The target is large ribosomal subunit protein uL22 from Rhabditida, possibly a single domain of it.

Target sequence: MGKIHYSKQPENSTKSCKARGSDLRVHFKNTHETAQAIKHMPLKRAIRFLENVKEKKEIVPFRKFNHRVGRKAQTKAWGHTQGRWPKKSAEFLLQLLRLVIF

Starting minibinder sequence: SPSWLARAAINLAIAMAEIMGEAAAEEGVEFDEDDEESYYEYAISRMSISMLERLIRIKERGIEKTDDPEEKALIEVMLQRLRDELAKRRAAQ

A model of the two together, with the target as the first chain:
């Protein structure tokens, strides 16, 4: 009556595709601009903002290191014109906040 | 004031990010996202004595504010590690 099955051909999962360290390398100019964005935020807002930057839901305004930085509509919330979404810098700051808080 | 701890934490994280960002760029240091302990060890190694003192103070106040004994125990382990590192650096000055 029942049957079962298996077999065979395995999958090799090469699920060791963790990001290499170069994917975690953080650009100083991007990290500076991201740090300036959270400088005056309450902590819970800063954490939420950094998470939203990683998803491009909120933008980091680029004020000091803005050469060749494009104009983006999301910067209107900052009263500014130029910005980016530096995912690596946002993750870096989130990890530092975790170290300091926990 | 109730927000001083959170403000101190953000300011310290910003200062650490600036110092570590410059050091990482110059040294080519790479971090494994899945190995938080290595990341914490590197961050602590780049702190100045004054940053370590400030982090210790933040952790001391964090223990005062938490009611969860498991969380207190985790903070205390980190706090002892920071105190040991600070003592090591003071002895080496």
């Amino acid at each position: 009556m029942g049957k079962i099955h298996y077999s065979k051909q395995p999958e090799n999962s090469t699920k060791s595709c963790k990001a290499r360290g170069s994917d975690l390398r953080v650009h100083f100019k991007n990290t500076h601009e991201t740090a300036q964005a959270i400088k005056h935020m309450p902590l819970k807002r800063a954490i939420r903002f950094l998470e939203n930057v990683k998803e491009k839901k909120e933008i980091v305004p680029f004020r000091k290191f803005n050469h060749r930085v494009g104009r983006k509509a999301q910067t209107k919330a900052w009263g500014h014109t130029q910005g980016r979404w530096p995912k690596k810098s946002a993750e870096f700051l989130l990890q530092l906040l975790r170290l300091v808080i926990f | 004031s109730p927000s001083w701890l959170a403000r101190a934490a953000i300011n310290l994280a910003i200062a650490m990010a600036e110092i570590m960002g410059e050091a990482a760029a110059e040294e080519g240091v790479e971090f494994d996202e899945d190995d938080e302990e290595s990341y914490y060890e590197y961050a602590i190694s780049r702190m100045s004595i004054s940053m370590l003192e400030r982090l210790i103070r933040i952790k001391e106040r964090g223990i005062e504010k938490t009611d969860d004994p498991e969380e207190k125990a985790l903070i205390e382990v980190m706090l002892q590690r920071l105190r040991d590192e600070l003592a090591k650096r003071r002895a080496a000055q």

All structures and outcomes here are computed rather than measured, with each effect resting on a prediction of the interface.

Relative to the starting sequence, E to V at position 18 gives a poorer predicted binder. In helix 1, E18 hydrogen-bonds to target H32, whereas valine makes no steady contact, and binder R7 loses its bond to the target M41 backbone. The site may prefer a polar side chain.

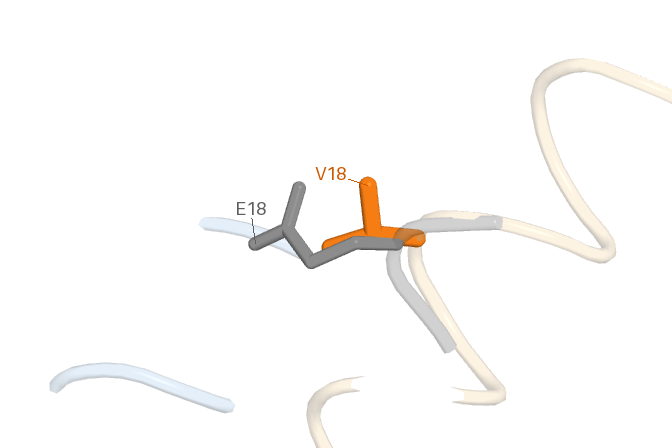
E to V at position 18, with the old side chain gray and the new one orange; target residues, blue in other close-ups, are too distant to be drawn. Here and below, any dashes link polar atoms that lie close in one sampled model; the text counts only contacts that most of the models share.

The next step introduces A to V at position 6, and predicted affinity worsens. Both helix 1 side chains rest against target L43, and binder A9 gains target I101, so the contacts do not explain the decline.

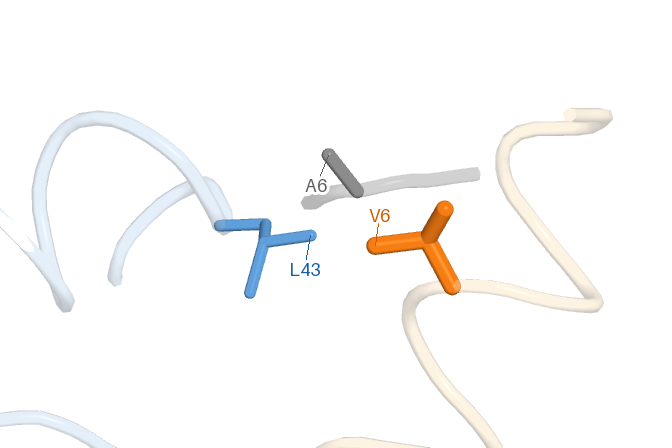
A to V at position 6, beside target L43.

Introduced together, E to R at position 22 and E to Y at position 33 produce a large gain in predicted binding. Position 22, in helix 1, keeps its contact with target F28. Loop residue E33 has no steady partner, but Y33 lies against target E91 and F92 and hydrogen-bonds through its backbone to target Q95. The added aromatic packing plausibly helps, although neither mutation is tested alone. Both enter the parent sequence, the best design so far, on which each step builds.

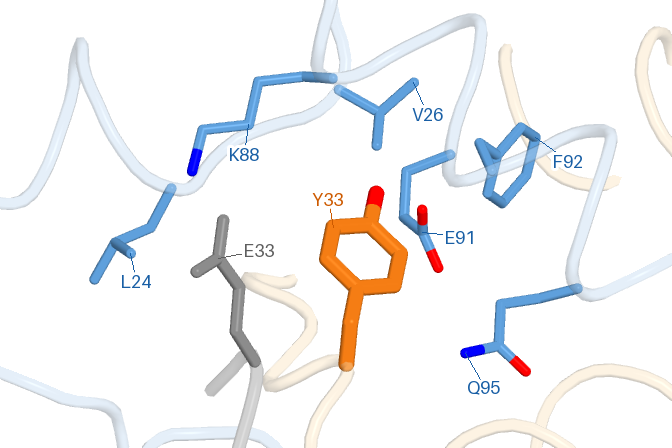
E to Y at position 33, with target L24, V26, K88, E91, F92 and Q95.

Relative to the parent sequence, Y to A at position 40 gives a better predicted binder and is retained. This helix 2 position still touches target L99, which binder M16 now also reaches, while binder R22 loses target F28. Removing the bulky ring may let the target leucine settle closer to helix 1.

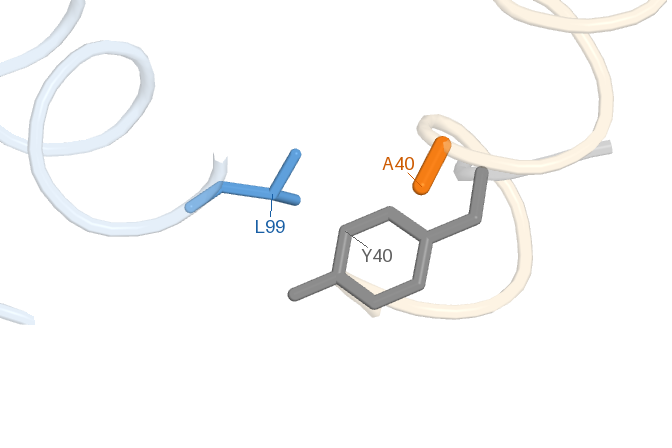
Y to A at position 40, beside target L99.

With E to D at position 30, predicted affinity is about maintained, and the parent sequence stands. The loop glutamate has no steady contact, and aspartate only grazes target K18. Binder Y33 loses target L24 at no evident net cost.

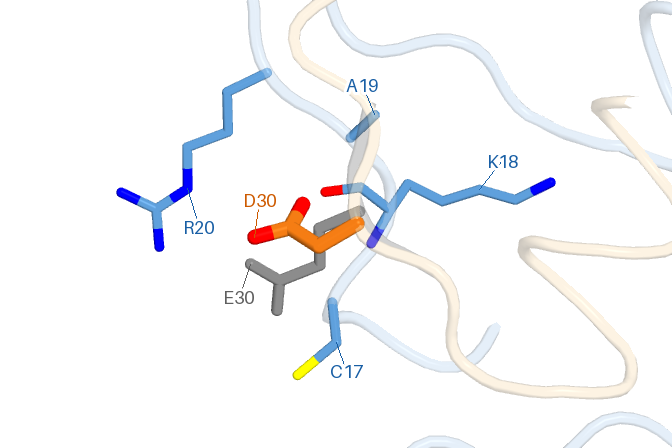
E to D at position 30, with target C17, K18, A19 and R20.

Introduced into the parent sequence, I to M at position 14 produces a loss in predicted binding. Both helix 1 residues contact target A35 and K39, and binder E18 gains target F28. Branched isoleucine may fit this surface better than flexible methionine.

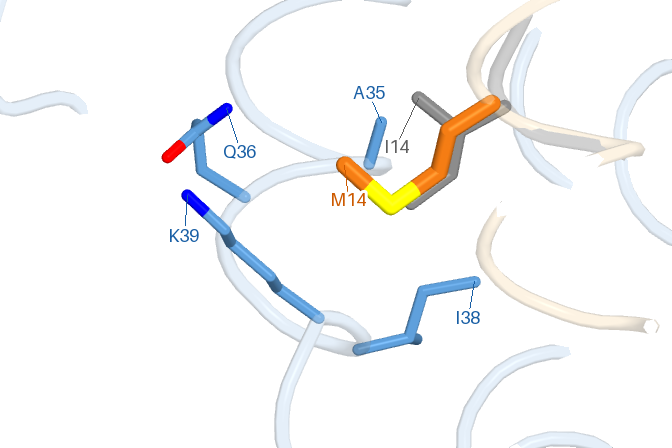
I to M at position 14, with target A35, Q36, I38 and K39.

Compared with the parent sequence, E to I at position 36 makes a poorer binder in the prediction. In helix 2, glutamate touches target L99, and isoleucine touches both L99 and Q95. The extra packing may not make up for removing the carboxylate.

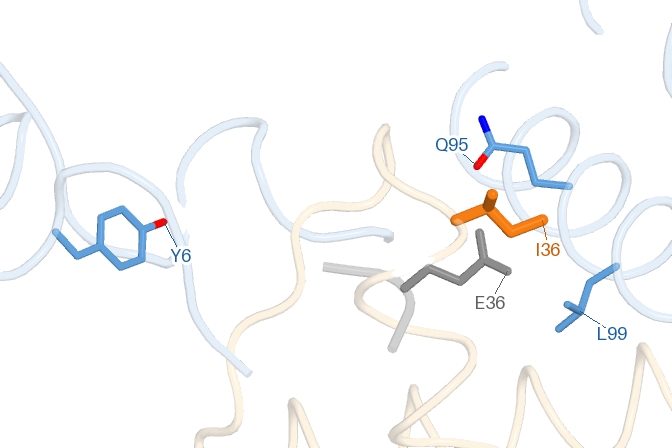
E to I at position 36, with target Y6, Q95 and L99.

The following step tests E to D at position 36, and predicted affinity worsens sharply. Aspartate keeps the charge but is one methylene shorter, and it loses target L99 without finding another steady partner. Negative charge alone appears insufficient without glutamate's reach.

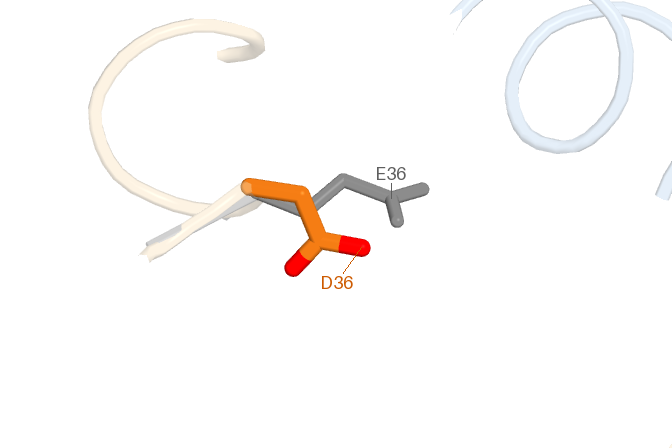
E to D at position 36, with no target residue near enough to be drawn.

Placed in the parent sequence, I to M at position 10 produces a loss in modelled binding. This helix 1 residue keeps target I38 and L43 and adds A46 and L97. Binder R7 gains hydrogen bonds to the backbone of target K39 and M41, and binder E30 forms a salt bridge with target R20. However, binder M16 and E36 both lose target L99, which may outweigh those additions.

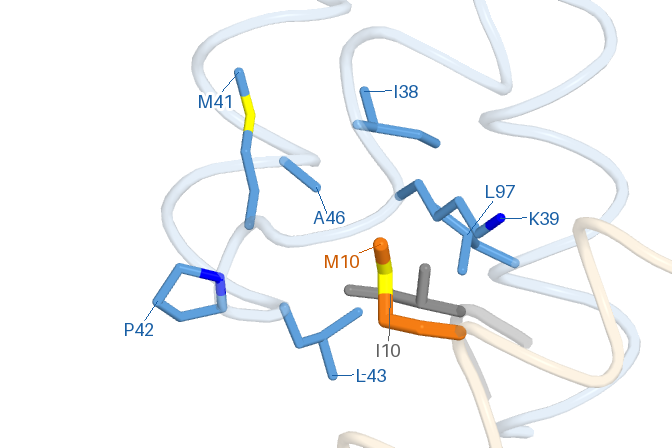
I to M at position 10, with target residues including I38, L43, A46 and L97.

Relative to the parent sequence, E to M at position 18 gives a far poorer predicted binder. E18 has no steady contact in this background, while methionine lies against target F28, T31 and H32. The binder shifts, its I10 loses target I38, and its Y39 loses a hydrogen bond to target Q95. The new hydrophobic contacts may draw it out of a better placement.

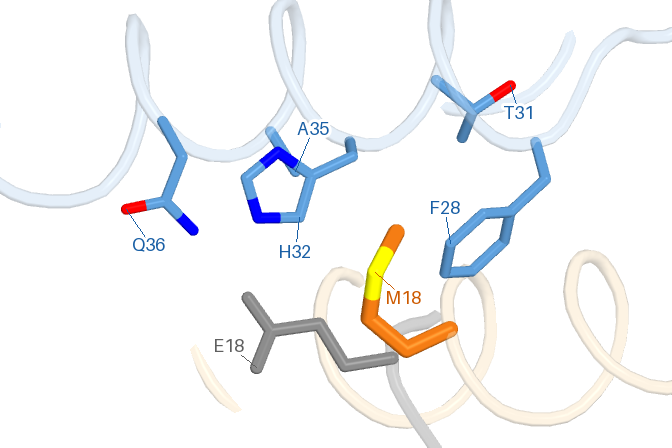
E to M at position 18, with target F28, T31, H32, A35 and Q36.

The next step pairs M to L at position 20 with I to V at position 58. Predicted affinity is essentially maintained, and neither is kept. Position 20 in helix 1 still meets target F92, and position 58 in helix 3 still meets target V100, consistent with conservative hydrophobic exchanges.

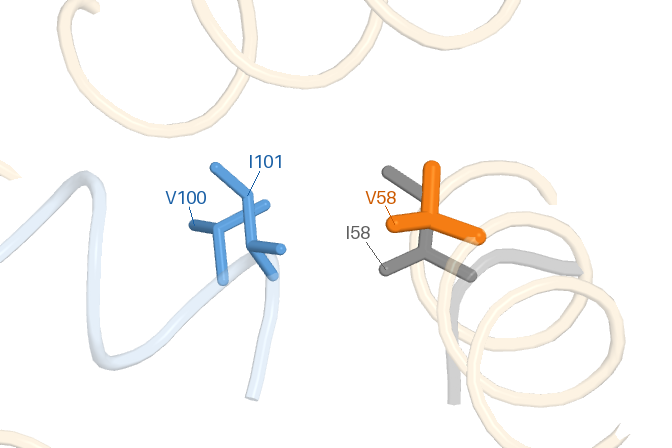
I to V at position 58, with target V100 and I101.

Introduced into the parent sequence, L to W at position 55 produces no net change in predicted binding and is not retained. Tryptophan preserves this helix 3 contact with target V100, bonds to that residue's backbone and adds target L99. The binder moves, with its I75 gaining target F102 and its Y33 losing target L24, so gains and losses may cancel.

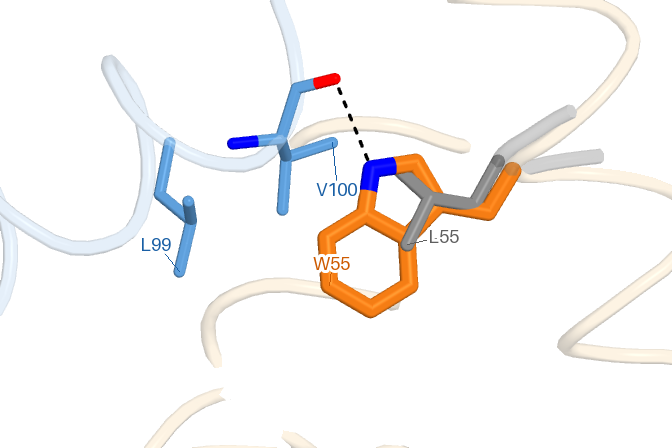
L to W at position 55, with target L99 and V100.

Against the parent sequence, E to W at position 30 combined with E to V at position 36 makes a much poorer predicted binder. The previously free position 30 now contacts target K18 and A19, and position 36 trades target L99 for Q95. In the shifted complex, binder F31 replaces Y33 against target L24, and binder M16 loses target L99. The mutations are not separated, though the other replacements of E36 suggest that its removal contributes.

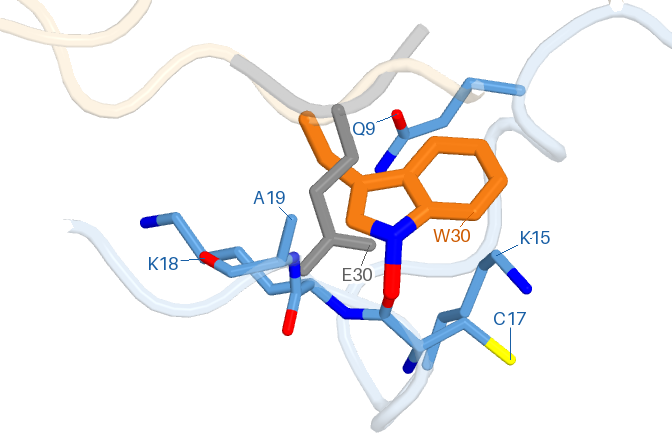
E to W at position 30, with target Q9, K15, C17, K18 and A19.

With E to R at position 36, predicted affinity worsens. Arginine gives up the target L99 contact and places a positive charge near target R98, while the binder shifts and its M16 also loses L99. Repulsion is a likely factor, on top of an apparent need for glutamate's length and charge.

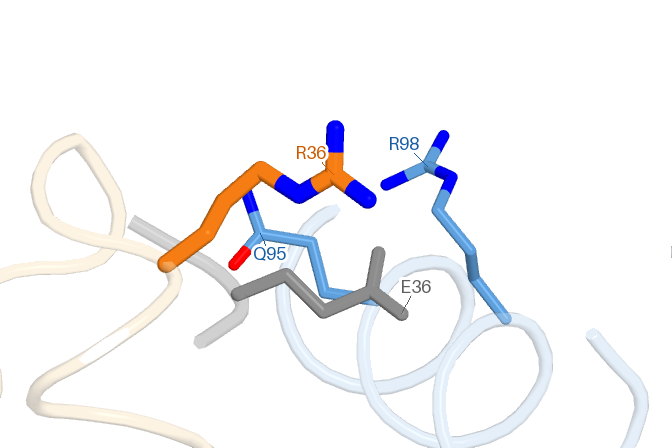
E to R at position 36, with target Q95 and R98.

Introduced together, E to D at position 30 and L to Y at position 55 leave computed binding about level, and the parent sequence stands. D30 brushes target R25 where glutamate has no steady partner, Y55 keeps target V100, and binder E36 loses target L99. Position 55 again seems to accommodate an aromatic ring.

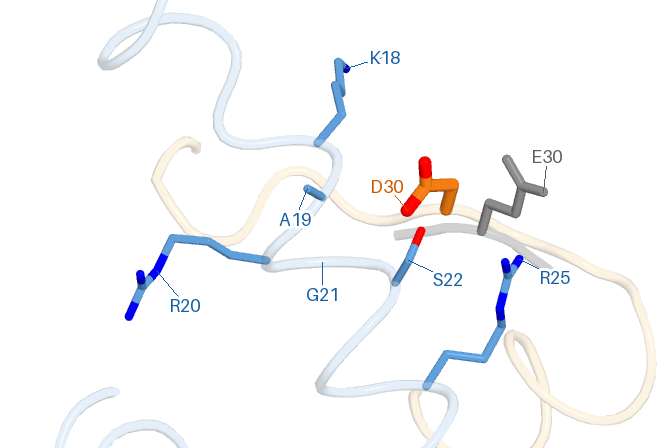
E to D at position 30, with target residues including K18, R20 and R25.

Relative to the parent sequence, A to G at position 17 gives a far poorer predicted binder. Either residue makes only glancing contact with target T31, F92, L93 and L96, yet the binder repositions. Its I10, M16 and Y33 lose target I38, L99 and L24 respectively, although its R7 gains backbone bonds and its M20 gains target L96. Glycine may loosen helix 1, or the missing methyl group may act as a spacer.

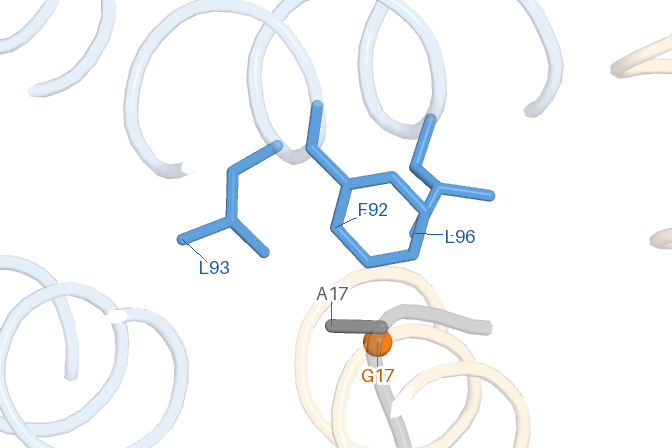
A to G at position 17, with target F92, L93 and L96.

The next mutation is L to I at position 12. Predicted affinity improves, and I12 joins the parent sequence. Both isomers contact target V100 from helix 1, and binder R22 regains target F28. Branching nearer the backbone may subtly improve how the helix sits.

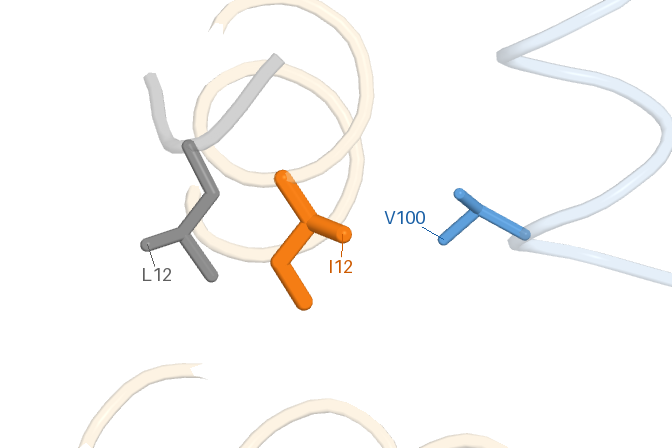
L to I at position 12, beside target V100.

Introduced into this parent sequence, K to R at position 59 produces a loss in predicted binding. From helix 3, lysine hydrogen-bonds to the backbone of target L99, V100 and F102, whereas arginine keeps only the L99 bond. The compact ammonium group probably suits this cluster of oxygens better than a flat guanidinium group.

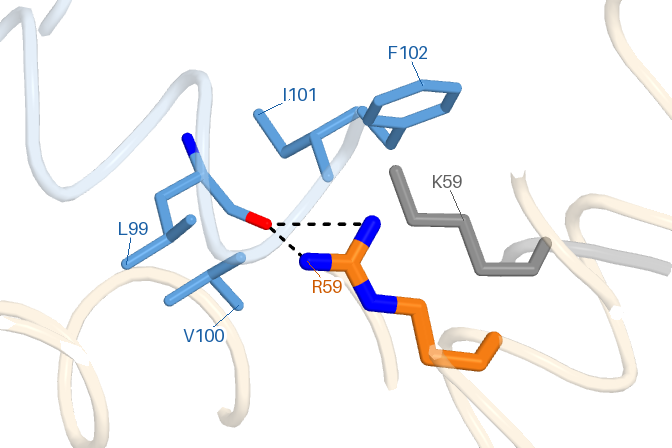
K to R at position 59, with target L99, V100, I101 and F102.

Compared with the parent sequence, E to P at position 18 makes a far poorer predicted binder. Light contact with target H32 and Q36 gives way to packing against target F28. Binder A9, M20 and A25 gain contacts, but binder I10 and R22 lose target I38 and F28, and binder Y39 loses its bond to target Q95. Besides removing the polar side chain, proline probably distorts helix 1.

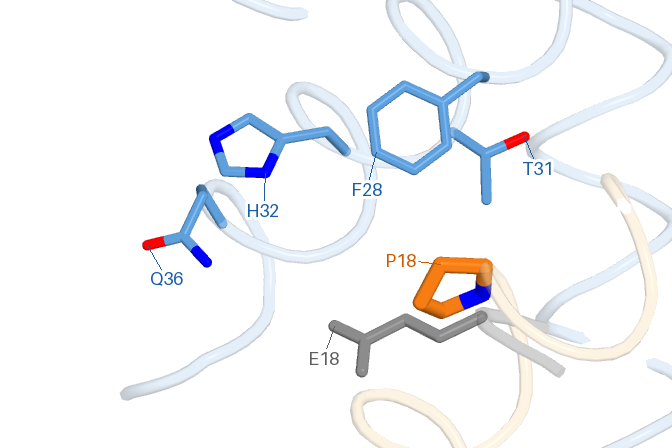
E to P at position 18, with target F28, T31, H32 and Q36.

The best design carries L to I at position 12, E to R at position 22, E to Y at position 33 and Y to A at position 40. It is predicted to bind far better than the starting sequence, with a confidently modelled interface.

Final sequence: SPSWLARAAINIAIAMAEIMGRAAAEEGVEFDYDDEESYAEYAISRMSISMLERLIRIKERGIEKTDDPEEKALIEVMLQRLRDELAKRRAAQ

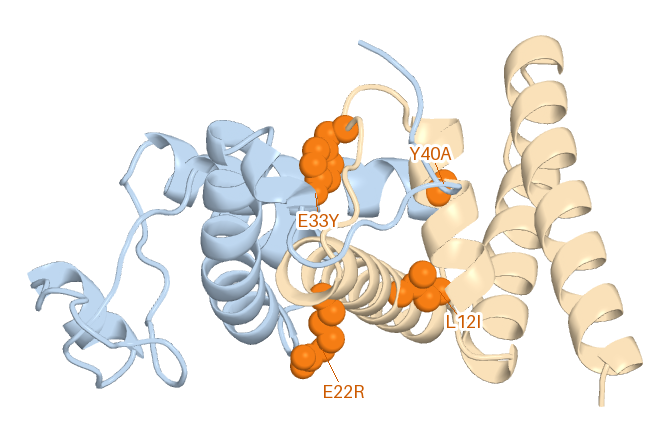
The final complex, with the target pale blue, the binder pale orange and side chains that differ from the start as orange spheres.

The predictions favor a closely fitted hydrophobic face on binder helix 1: small A6 and A17 against target L43 and F92, branched I10 against target I38 and L43, I12 against target V100, I14 against target A35 and K39, and M16 against target L96 and L99. They also favor a small residue at binder position 40, and the combination of R22 on target F28 with aromatic Y33 on target L24 and F92. Among polar residues, they prefer binder K59 for the target's terminal backbone and E36, which in the final model hydrogen-bonds to target Q95 and forms a salt bridge with target R98.

Binder positions 20, 55 and 58 appear to tolerate the hydrophobic or aromatic alternatives tried, and position 30 accepts aspartate. The predictions disfavor valine at 6, methionine at 10 or 14, glycine at 17, nonpolar replacements for E18, arginine at 59 and every tested substitute for E36. Added contacts often bring no predicted gain, particularly when existing ones with target I38 or L99 are lost in exchange.